The target is a Fis family transcriptional regulator from Shewanella: MRKSDKKIENTIRMVLTEVCERLKGEVVGFEWLTHKVNFNNVNQTLTITFMFDSFASLRSAKAALKTDEMAKEAANALAKQNIHLKNFVKQCHFDTDERNG

The starting nanobody, numbered sequentially along its chain, is: EVQLLESGGGEVQPGGSLRLSCAASGFTIGNRFMSWYRQAPGKQREWVSTIYSDELTLYAESVKGRFTISRDNAKNTLYLQMSSLRAEDTAVYYCATRRDPDSGQIGRGPDYWGQGTLVTVKP

This is the structural model for those sequences.
Amino acid sequence: MRKSDKKIENTIRMVLTEVCERLKGEVVGFEWLTHKVNFNNVNQTLTITFMFDSFASLRSAKAALKTDEMAKEAANALAKQNIHLKNFVKQCHFDTDERNG
Amino acid sequence: EVQLLESGGGEVQPGGSLRLSCAASGFTIGNRFMSWYRQAPGKQREWVSTIYSDELTLYAESVKGRFTISRDNAKNTLYLQMSSLRAEDTAVYYCATRRDPDSGQIGRGPDYWGQGTLVTVKP
């Protein structure tokens, strides 16, 4: 990883950590997030996956349009650090690792 | 078997300093995120700080500028240097990690916890 790539990655992680901790207090069932990025084209390739504790809480958040708000908050926070997602609606994903037992 | 053992807690006056240690065994801390959490009496456990495998350090807003997380991979030990302590810092402090290696999971809760060490900041 190049030094410039590491700085960008550190910025993304710092921003997304702040977003994550704030959203955990606002969105029932939201637990953690992860991201992927190609450093050759950050604005177009950065994806964020927001992880929920259950299918039920995820469905409730989607129905209440809270997932739309989460994507917008992440995009706005990244923009303050000069990372401007090309299409945050397509670059934010919502999932759960809940298992049917 | 993963084991985490905290030490270094005690009583301190406001404005004072303490250094907490967490000796890890059964795994190598260098490829894991390592975190400190705290729990004040009657309150929920709250996140304090995390150090990642690539040495990125993050802090809760309430402790930024006052606490420093670090680790010594050769001693397999995590540290929390606390300074400018306040009454609201009184809590049992826990070190914690996950079984999985650090893979960039942000905000995911630990699944291994130490027994904790008590920090009391006298009024």

All structures and binding effects described here are computed predictions rather than measurements.

The first step is Y52I+D100N, and predicted affinity afterward stands level with that of the starting design, which remains the current lead. In CDR2, Y52 rests against target R13, whereas the smaller isoleucine only grazes it. Position 100 in CDR3 has no lasting contact with either side chain. Binder D54 loses its salt bridge to target R13, but binder F33 and S103 pick up contacts with that arginine, and binder G104 forms a backbone hydrogen bond with target H35. These gains and losses may roughly cancel.

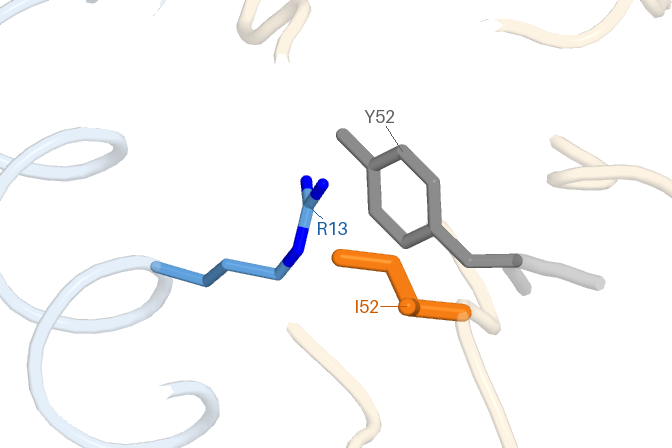
Y52I beside target R13, with the old side chain in gray, the new one in orange and the target in blue. Here and below, any dashes link polar atoms that lie close in one sampled model; the discussion ignores those that don't recur across predictions.

The Q105E variant is predicted to bind the target about as well as the current lead, and is not kept. Glutamine and glutamate both lie against target W32 from this CDR3 position. They are nearly the same shape, which suggests that the contact tolerates a negative charge when length and polarity are preserved.

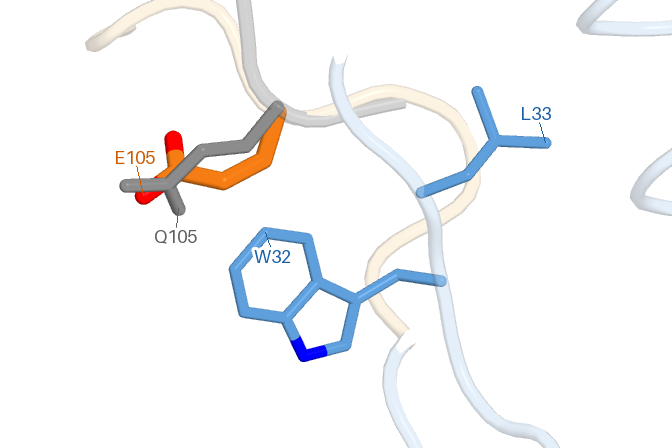
Q105E with target W32 and L33.

When D54P+R108H is introduced into the current lead, modelled binding is greatly weakened. In the lead, D54 in CDR2 forms a salt bridge with target R13, while R108 in CDR3 leans on target W32 and pairs with target D97. The variant cannot be placed reliably on the target, so its contacts are unknown. Removing two charged partners is a plausible cause, and proline may also strain the loop.

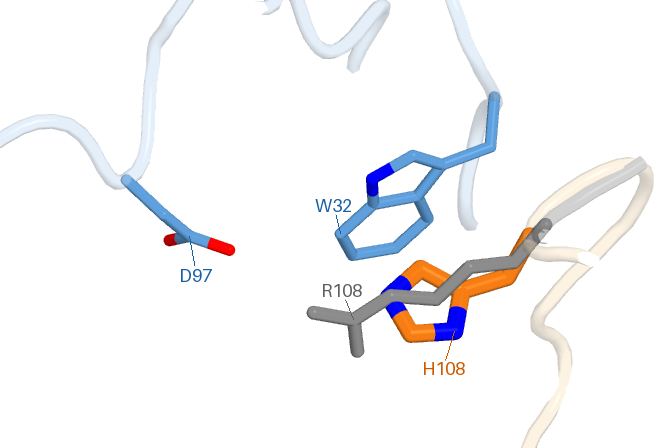
R108H with target W32 and D97.

Next is L56S+G107V, whose predicted binding versus the current lead is weaker. L56 in CDR2 normally covers target N10 and R13, and the backbone of G107 in CDR3 hydrogen-bonds to target K24. This variant also lacks a trustworthy bound arrangement. Serine offers less packing surface and valine restricts the backbone more than glycine does, so either change could be responsible.

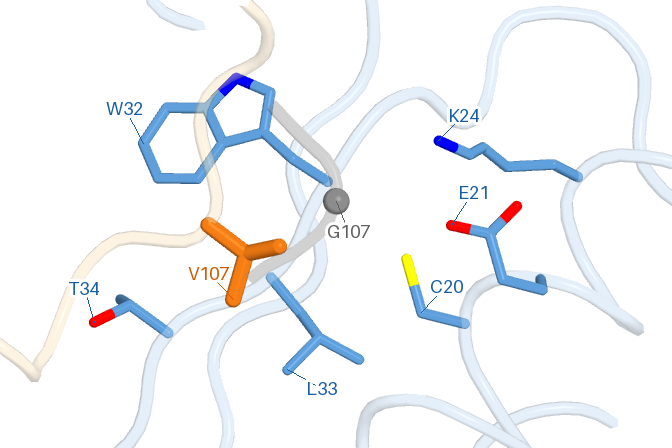
G107V, laid onto the earlier design's pose, with target residues including C20, E21, K24 and W32.

Following Y52D, computed affinity decreases relative to the current lead. Aspartate gives up the tyrosine's contact with target R13 and finds no stable partner, despite having the opposite charge to arginine. The salt bridge from binder D54 to R13 disappears too. New contacts from binder G104 to target H35 and binder I106 to target C20 apparently fail to compensate. Placing an acid near an arginine does not guarantee that they pair.

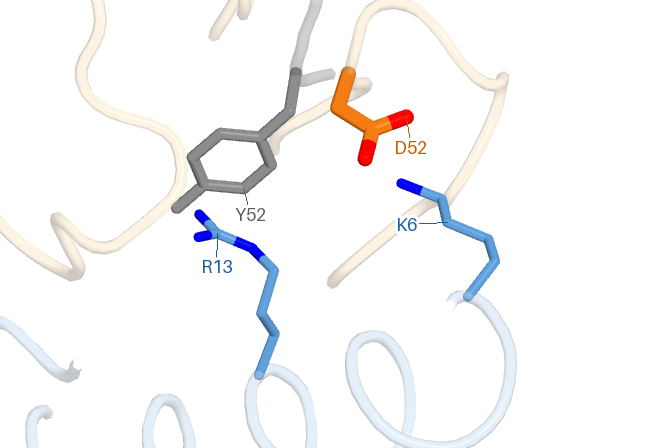
Y52D with target K6 and R13.

In the computational screen, Q105L is predicted to weaken binding. Leucine keeps the glutamine's contact with target W32 and also reaches target T34, so lost packing cannot explain the result. Since glutamate is tolerated here, this spot on the target's strand may suit a polar side chain better than a hydrophobic one.

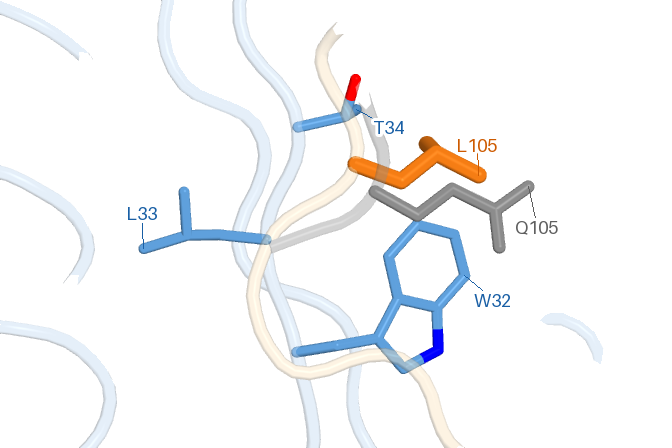
Q105L with target W32, L33 and T34.

Predicted affinity after R108N stands below that of the current lead. Asparagine still touches target W32, but it is short and neutral, and the salt bridge to target D97 is gone. Binder Y52 gains a hydrogen bond to target T17 without making up the difference. This single change points to the charge pair as an important part of what R108 contributes.

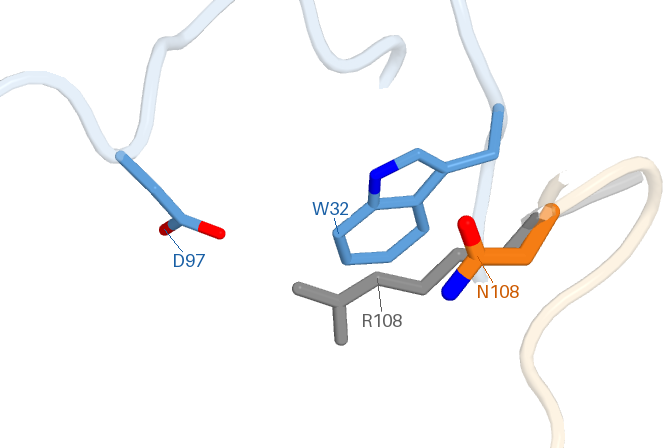
R108N with target W32 and D97.

The N31S+G104T variant is predicted to bind the target better, and it becomes the current lead. Position 31 in CDR1 makes no persistent contact before or after. In CDR3, G104 only skims target L33 and T34, whereas T104 hydrogen-bonds through its backbone to target T34 and H35, adds a side-chain hydrogen bond to T34 and rests against H35.

Threonine favors extended backbones and carries a hydroxyl, both useful alongside a target strand. That makes it the likelier source of the gain, although the two changes are not tested separately. The improvement comes even though binder D54 now sits near the like charge of target E9.

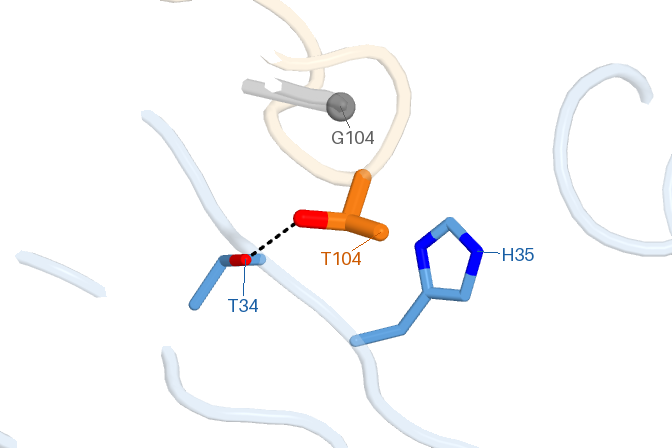
G104T with target T34 and H35.

When E55G+G109Q is introduced into the current lead, predicted binding is greatly improved, and both changes are carried forward. Neither position 55 in CDR2 nor position 109 in CDR3 holds a steady contact with the target, before or after, so the contacts do not explain the gain. Altered loop shape or the removal of a negative charge might contribute, but both ideas are conjecture.

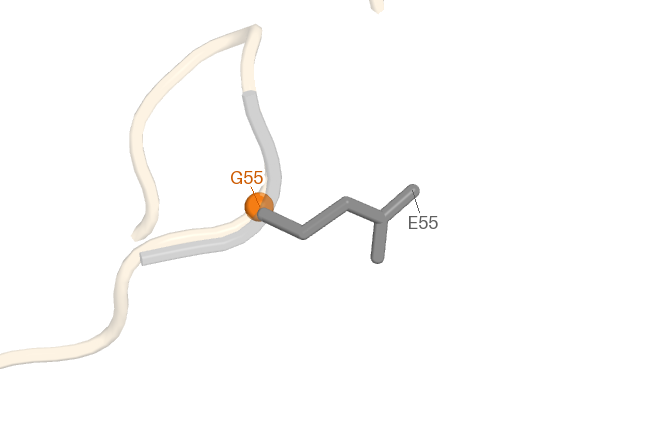
E55G, with no target residue close enough to be drawn.

For L56M+S103R versus this new lead, modelled binding is much weaker. Methionine meets target N10 and R13 just as leucine does. In CDR3, S103 lightly brushes target E9, R13 and H35, while its arginine replacement forms a salt bridge with E9 but also approaches the positive R13. Binder D54 loses its packing against target K6 and its proximity to E9. Repulsion from R13 may outweigh the new salt bridge, though a cost from methionine cannot be excluded.

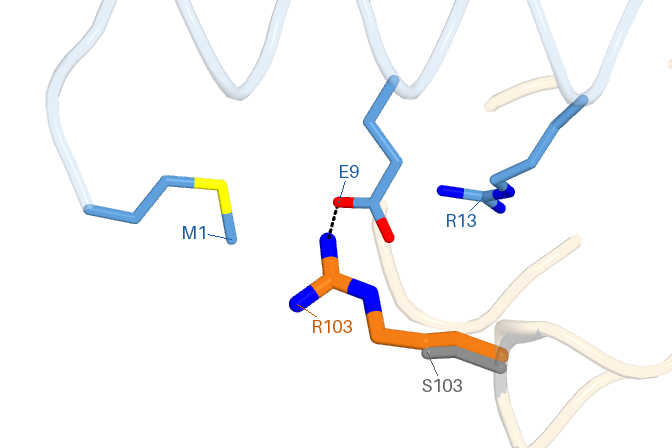
S103R with target M1, E9 and R13.

Following R108T, predicted affinity decreases sharply from that of the current lead. Threonine preserves contact with target W32 but cannot supply the salt bridge to target D97. The pattern echoes R108N and strengthens the inference that touching the tryptophan is not enough: this position seems to need arginine's reach and positive charge.

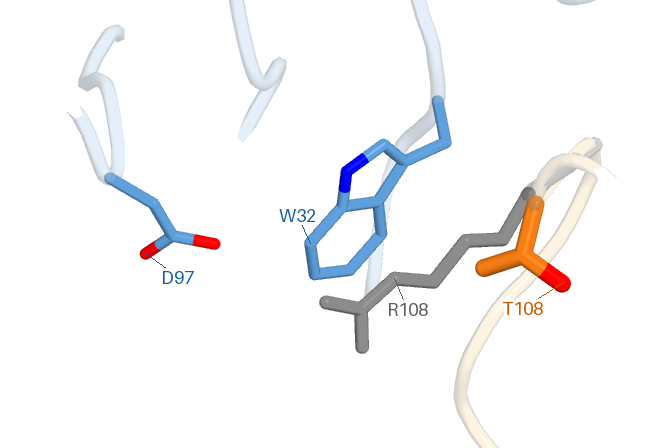
R108T with target W32 and D97.

The screen predicts that I106Y weakens binding severely. I106 in CDR3 nestles among target R13, L16, T17 and C20 on the helix and target L33 on the strand, with which it also shares a backbone hydrogen bond. Tyrosine keeps all of this, extends to target T34 and H35, and hydrogen-bonds to H35, while binder T104 loses a backbone hydrogen bond to that histidine. The large ring probably fits poorly between helix and strand, so touching more residues need not mean a better fit.

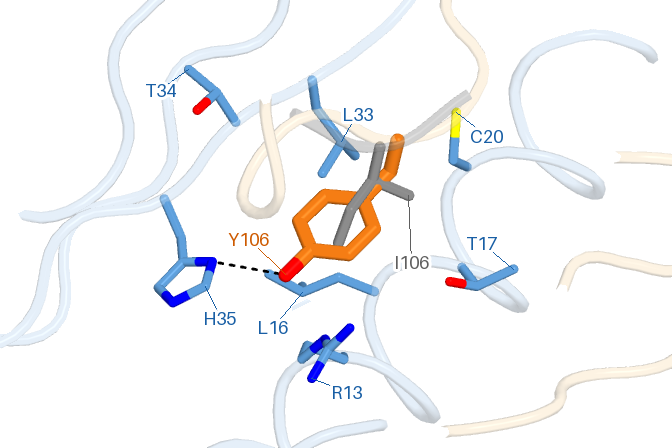
I106Y with target R13, L16, T17, C20, L33, T34 and H35.

Computed affinity after S103Y+R108Y stands far below that of the current lead. Y103, like the serine before it, makes only glancing contact with the target. Y108 lies against target W32 but has no salt bridge to target D97. Binder T104 also loses its side-chain hydrogen bond to target T34, and binder I106 its contact with target R13. Given the earlier changes at 108, losing arginine could explain much of the drop, leaving the effect of Y103 uncertain.

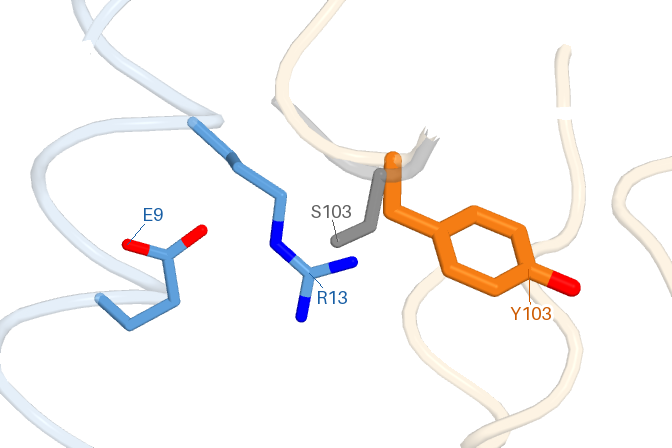
S103Y with target E9 and R13.

The Q105F variant is expected to bind the target worse than the current lead. Like leucine, phenylalanine retains the contact with target W32 and adds one with target T34. An aliphatic and an aromatic replacement now behave alike, supporting the idea that extra hydrophobic surface here is a poor trade for glutamine's polar end.

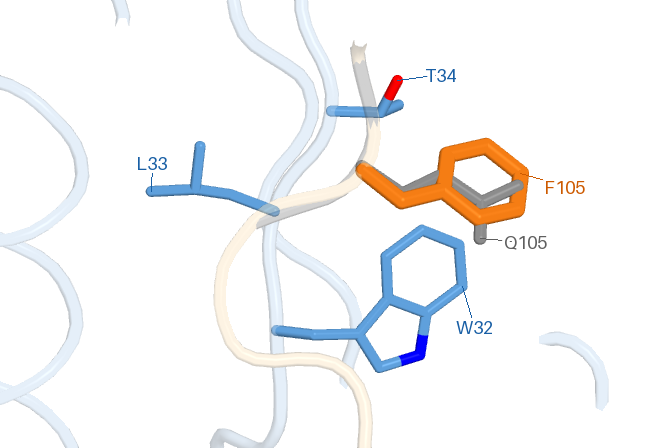
Q105F with target W32, L33 and T34.

When L56Y+T104G is introduced into the current lead, predicted binding is greatly weakened. Y56 keeps the contacts with target N10 and R13 and adds a hydrogen bond to the N10 backbone, while binder D54 no longer rests against target K6. Glycine at 104 retains the backbone hydrogen bonds, but loses the side-chain bond to target T34 and the packing against target H35. This fits a role for the threonine side chain itself, although the bulkier residue at 56 may share the blame.

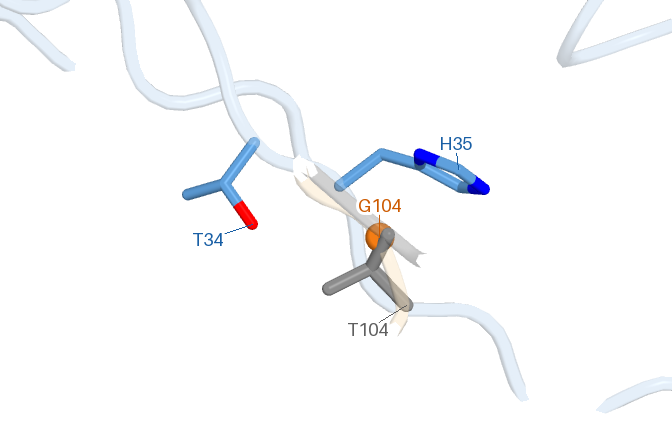
T104G with target T34 and H35.

For the binder change F33L versus the current lead, predicted binding is stronger, and the variant takes over as lead. This CDR1 position has no sustained target contact as either phenylalanine or leucine. The visible difference is at binder I106, which gains contact with target H35 and loses it with target C20. A smaller residue at 33 may let CDR3 settle differently, but that explanation is indirect.

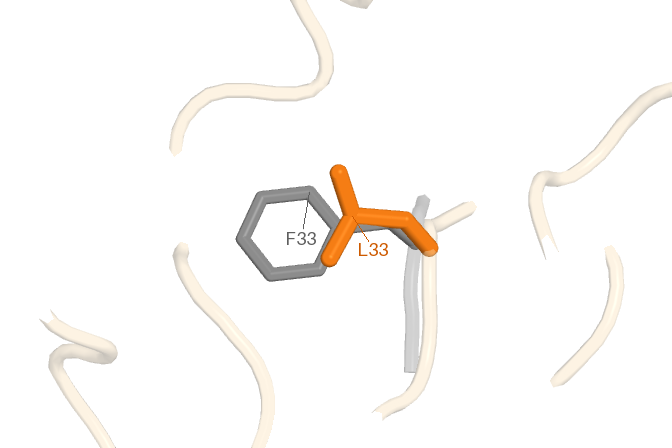
Binder F33L, with no target residue close enough to be drawn.

Following Y52L+Q105S, modelled affinity decreases steeply against the current lead. Leucine still meets target R13 and serine still meets target W32, but each is smaller than the residue it replaces. Binder T104 loses its side-chain hydrogen bond to target T34 and binder D54 its packing against target K6, while binder I106 regains target C20. Trimming both side chains may loosen neighboring contacts, though their separate effects are unknown.

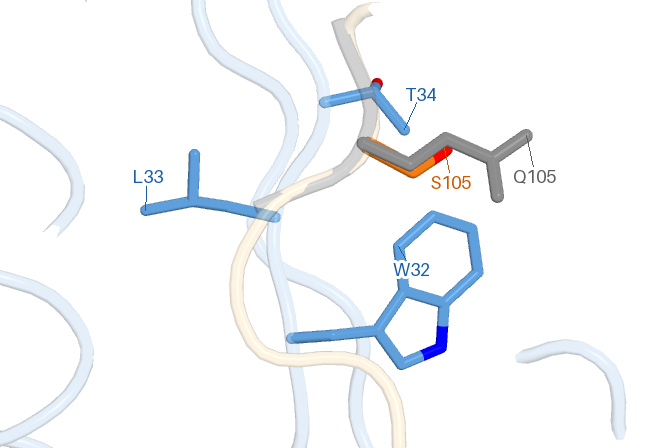
Q105S with target W32, L33 and T34.

In the screen, L58R+I106L is predicted to weaken binding by a wide margin. L58 in CDR2 spans target M14 and T17, whereas arginine keeps only M14. Leucine at 106 holds the backbone bond to target L33 but loses target T17 and H35. Binder framework residue W47 also parts from target T17 and E21, and binder D54 loses a salt bridge to target K6. The repeated loss of T17 suggests poorer seating on the helix, which either change could cause.

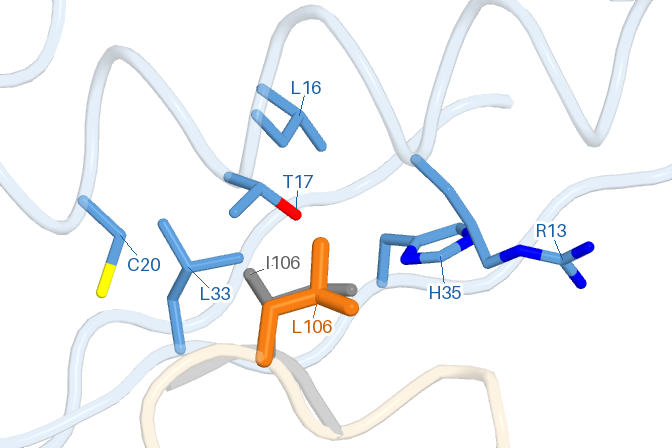
I106L with target R13, L16, T17, C20, L33 and H35.

The best design overall carries N31S+F33L+E55G+G104T+G109Q. It has a confidently modelled interface and is predicted to bind far better than the starting nanobody.

Its sequence is: EVQLLESGGGEVQPGGSLRLSCAASGFTIGSRLMSWYRQAPGKQREWVSTIYSDGLTLYAESVKGRFTISRDNAKNTLYLQMSSLRAEDTAVYYCATRRDPDSTQIGRQPDYWGQGTLVTVKP

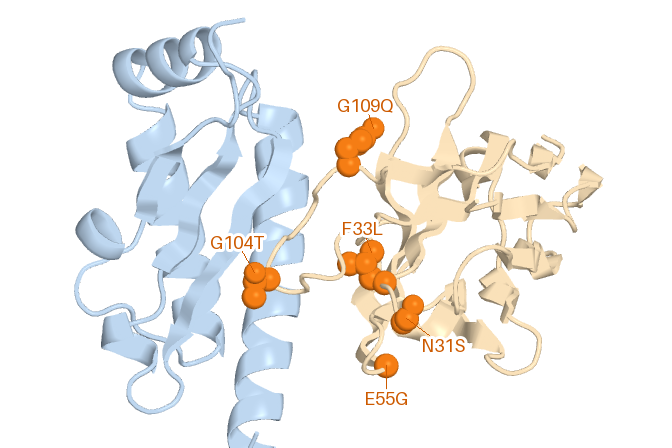
The whole final complex, with the target in pale blue, the binder in pale orange and side chains that differ from the start as orange spheres.

The predictions favor a binder that grips both the target's helix and the adjacent strand. Along the strand, CDR3 does best with threonine at 104 to hydrogen-bond with target T34 and H35, a long polar residue such as glutamine at 105 against target W32, and arginine at 108 to reach both W32 and target D97. Isoleucine at 106 fits between helix and strand, and glycine at 107 offers its backbone to target K24.

Along the helix, the favored design uses aromatic and aliphatic side chains: binder Y52 on target R13, L56 on target N10 and R13, L58 on target M14 and T17, and W47 on target T17 and E21. Salt bridges join binder D54 to target K6 and R13, and binder K64 to target E18. Of these binder positions, only 52 is varied alone, so the other preferences are less certain. Away from direct contact, the predictions also favor leucine at binder position 33 and the pairing of G55 with Q109.

The changes to avoid, by these predictions, are removing the positive charge at 108, placing a large ring at 106, making 105 hydrophobic and putting aspartate at 52. Arginine at 103 or 58 is also suspect, though each appears only alongside another change. On this target, an added contact is worth judging by its chemical fit and by the neighboring interactions it disturbs.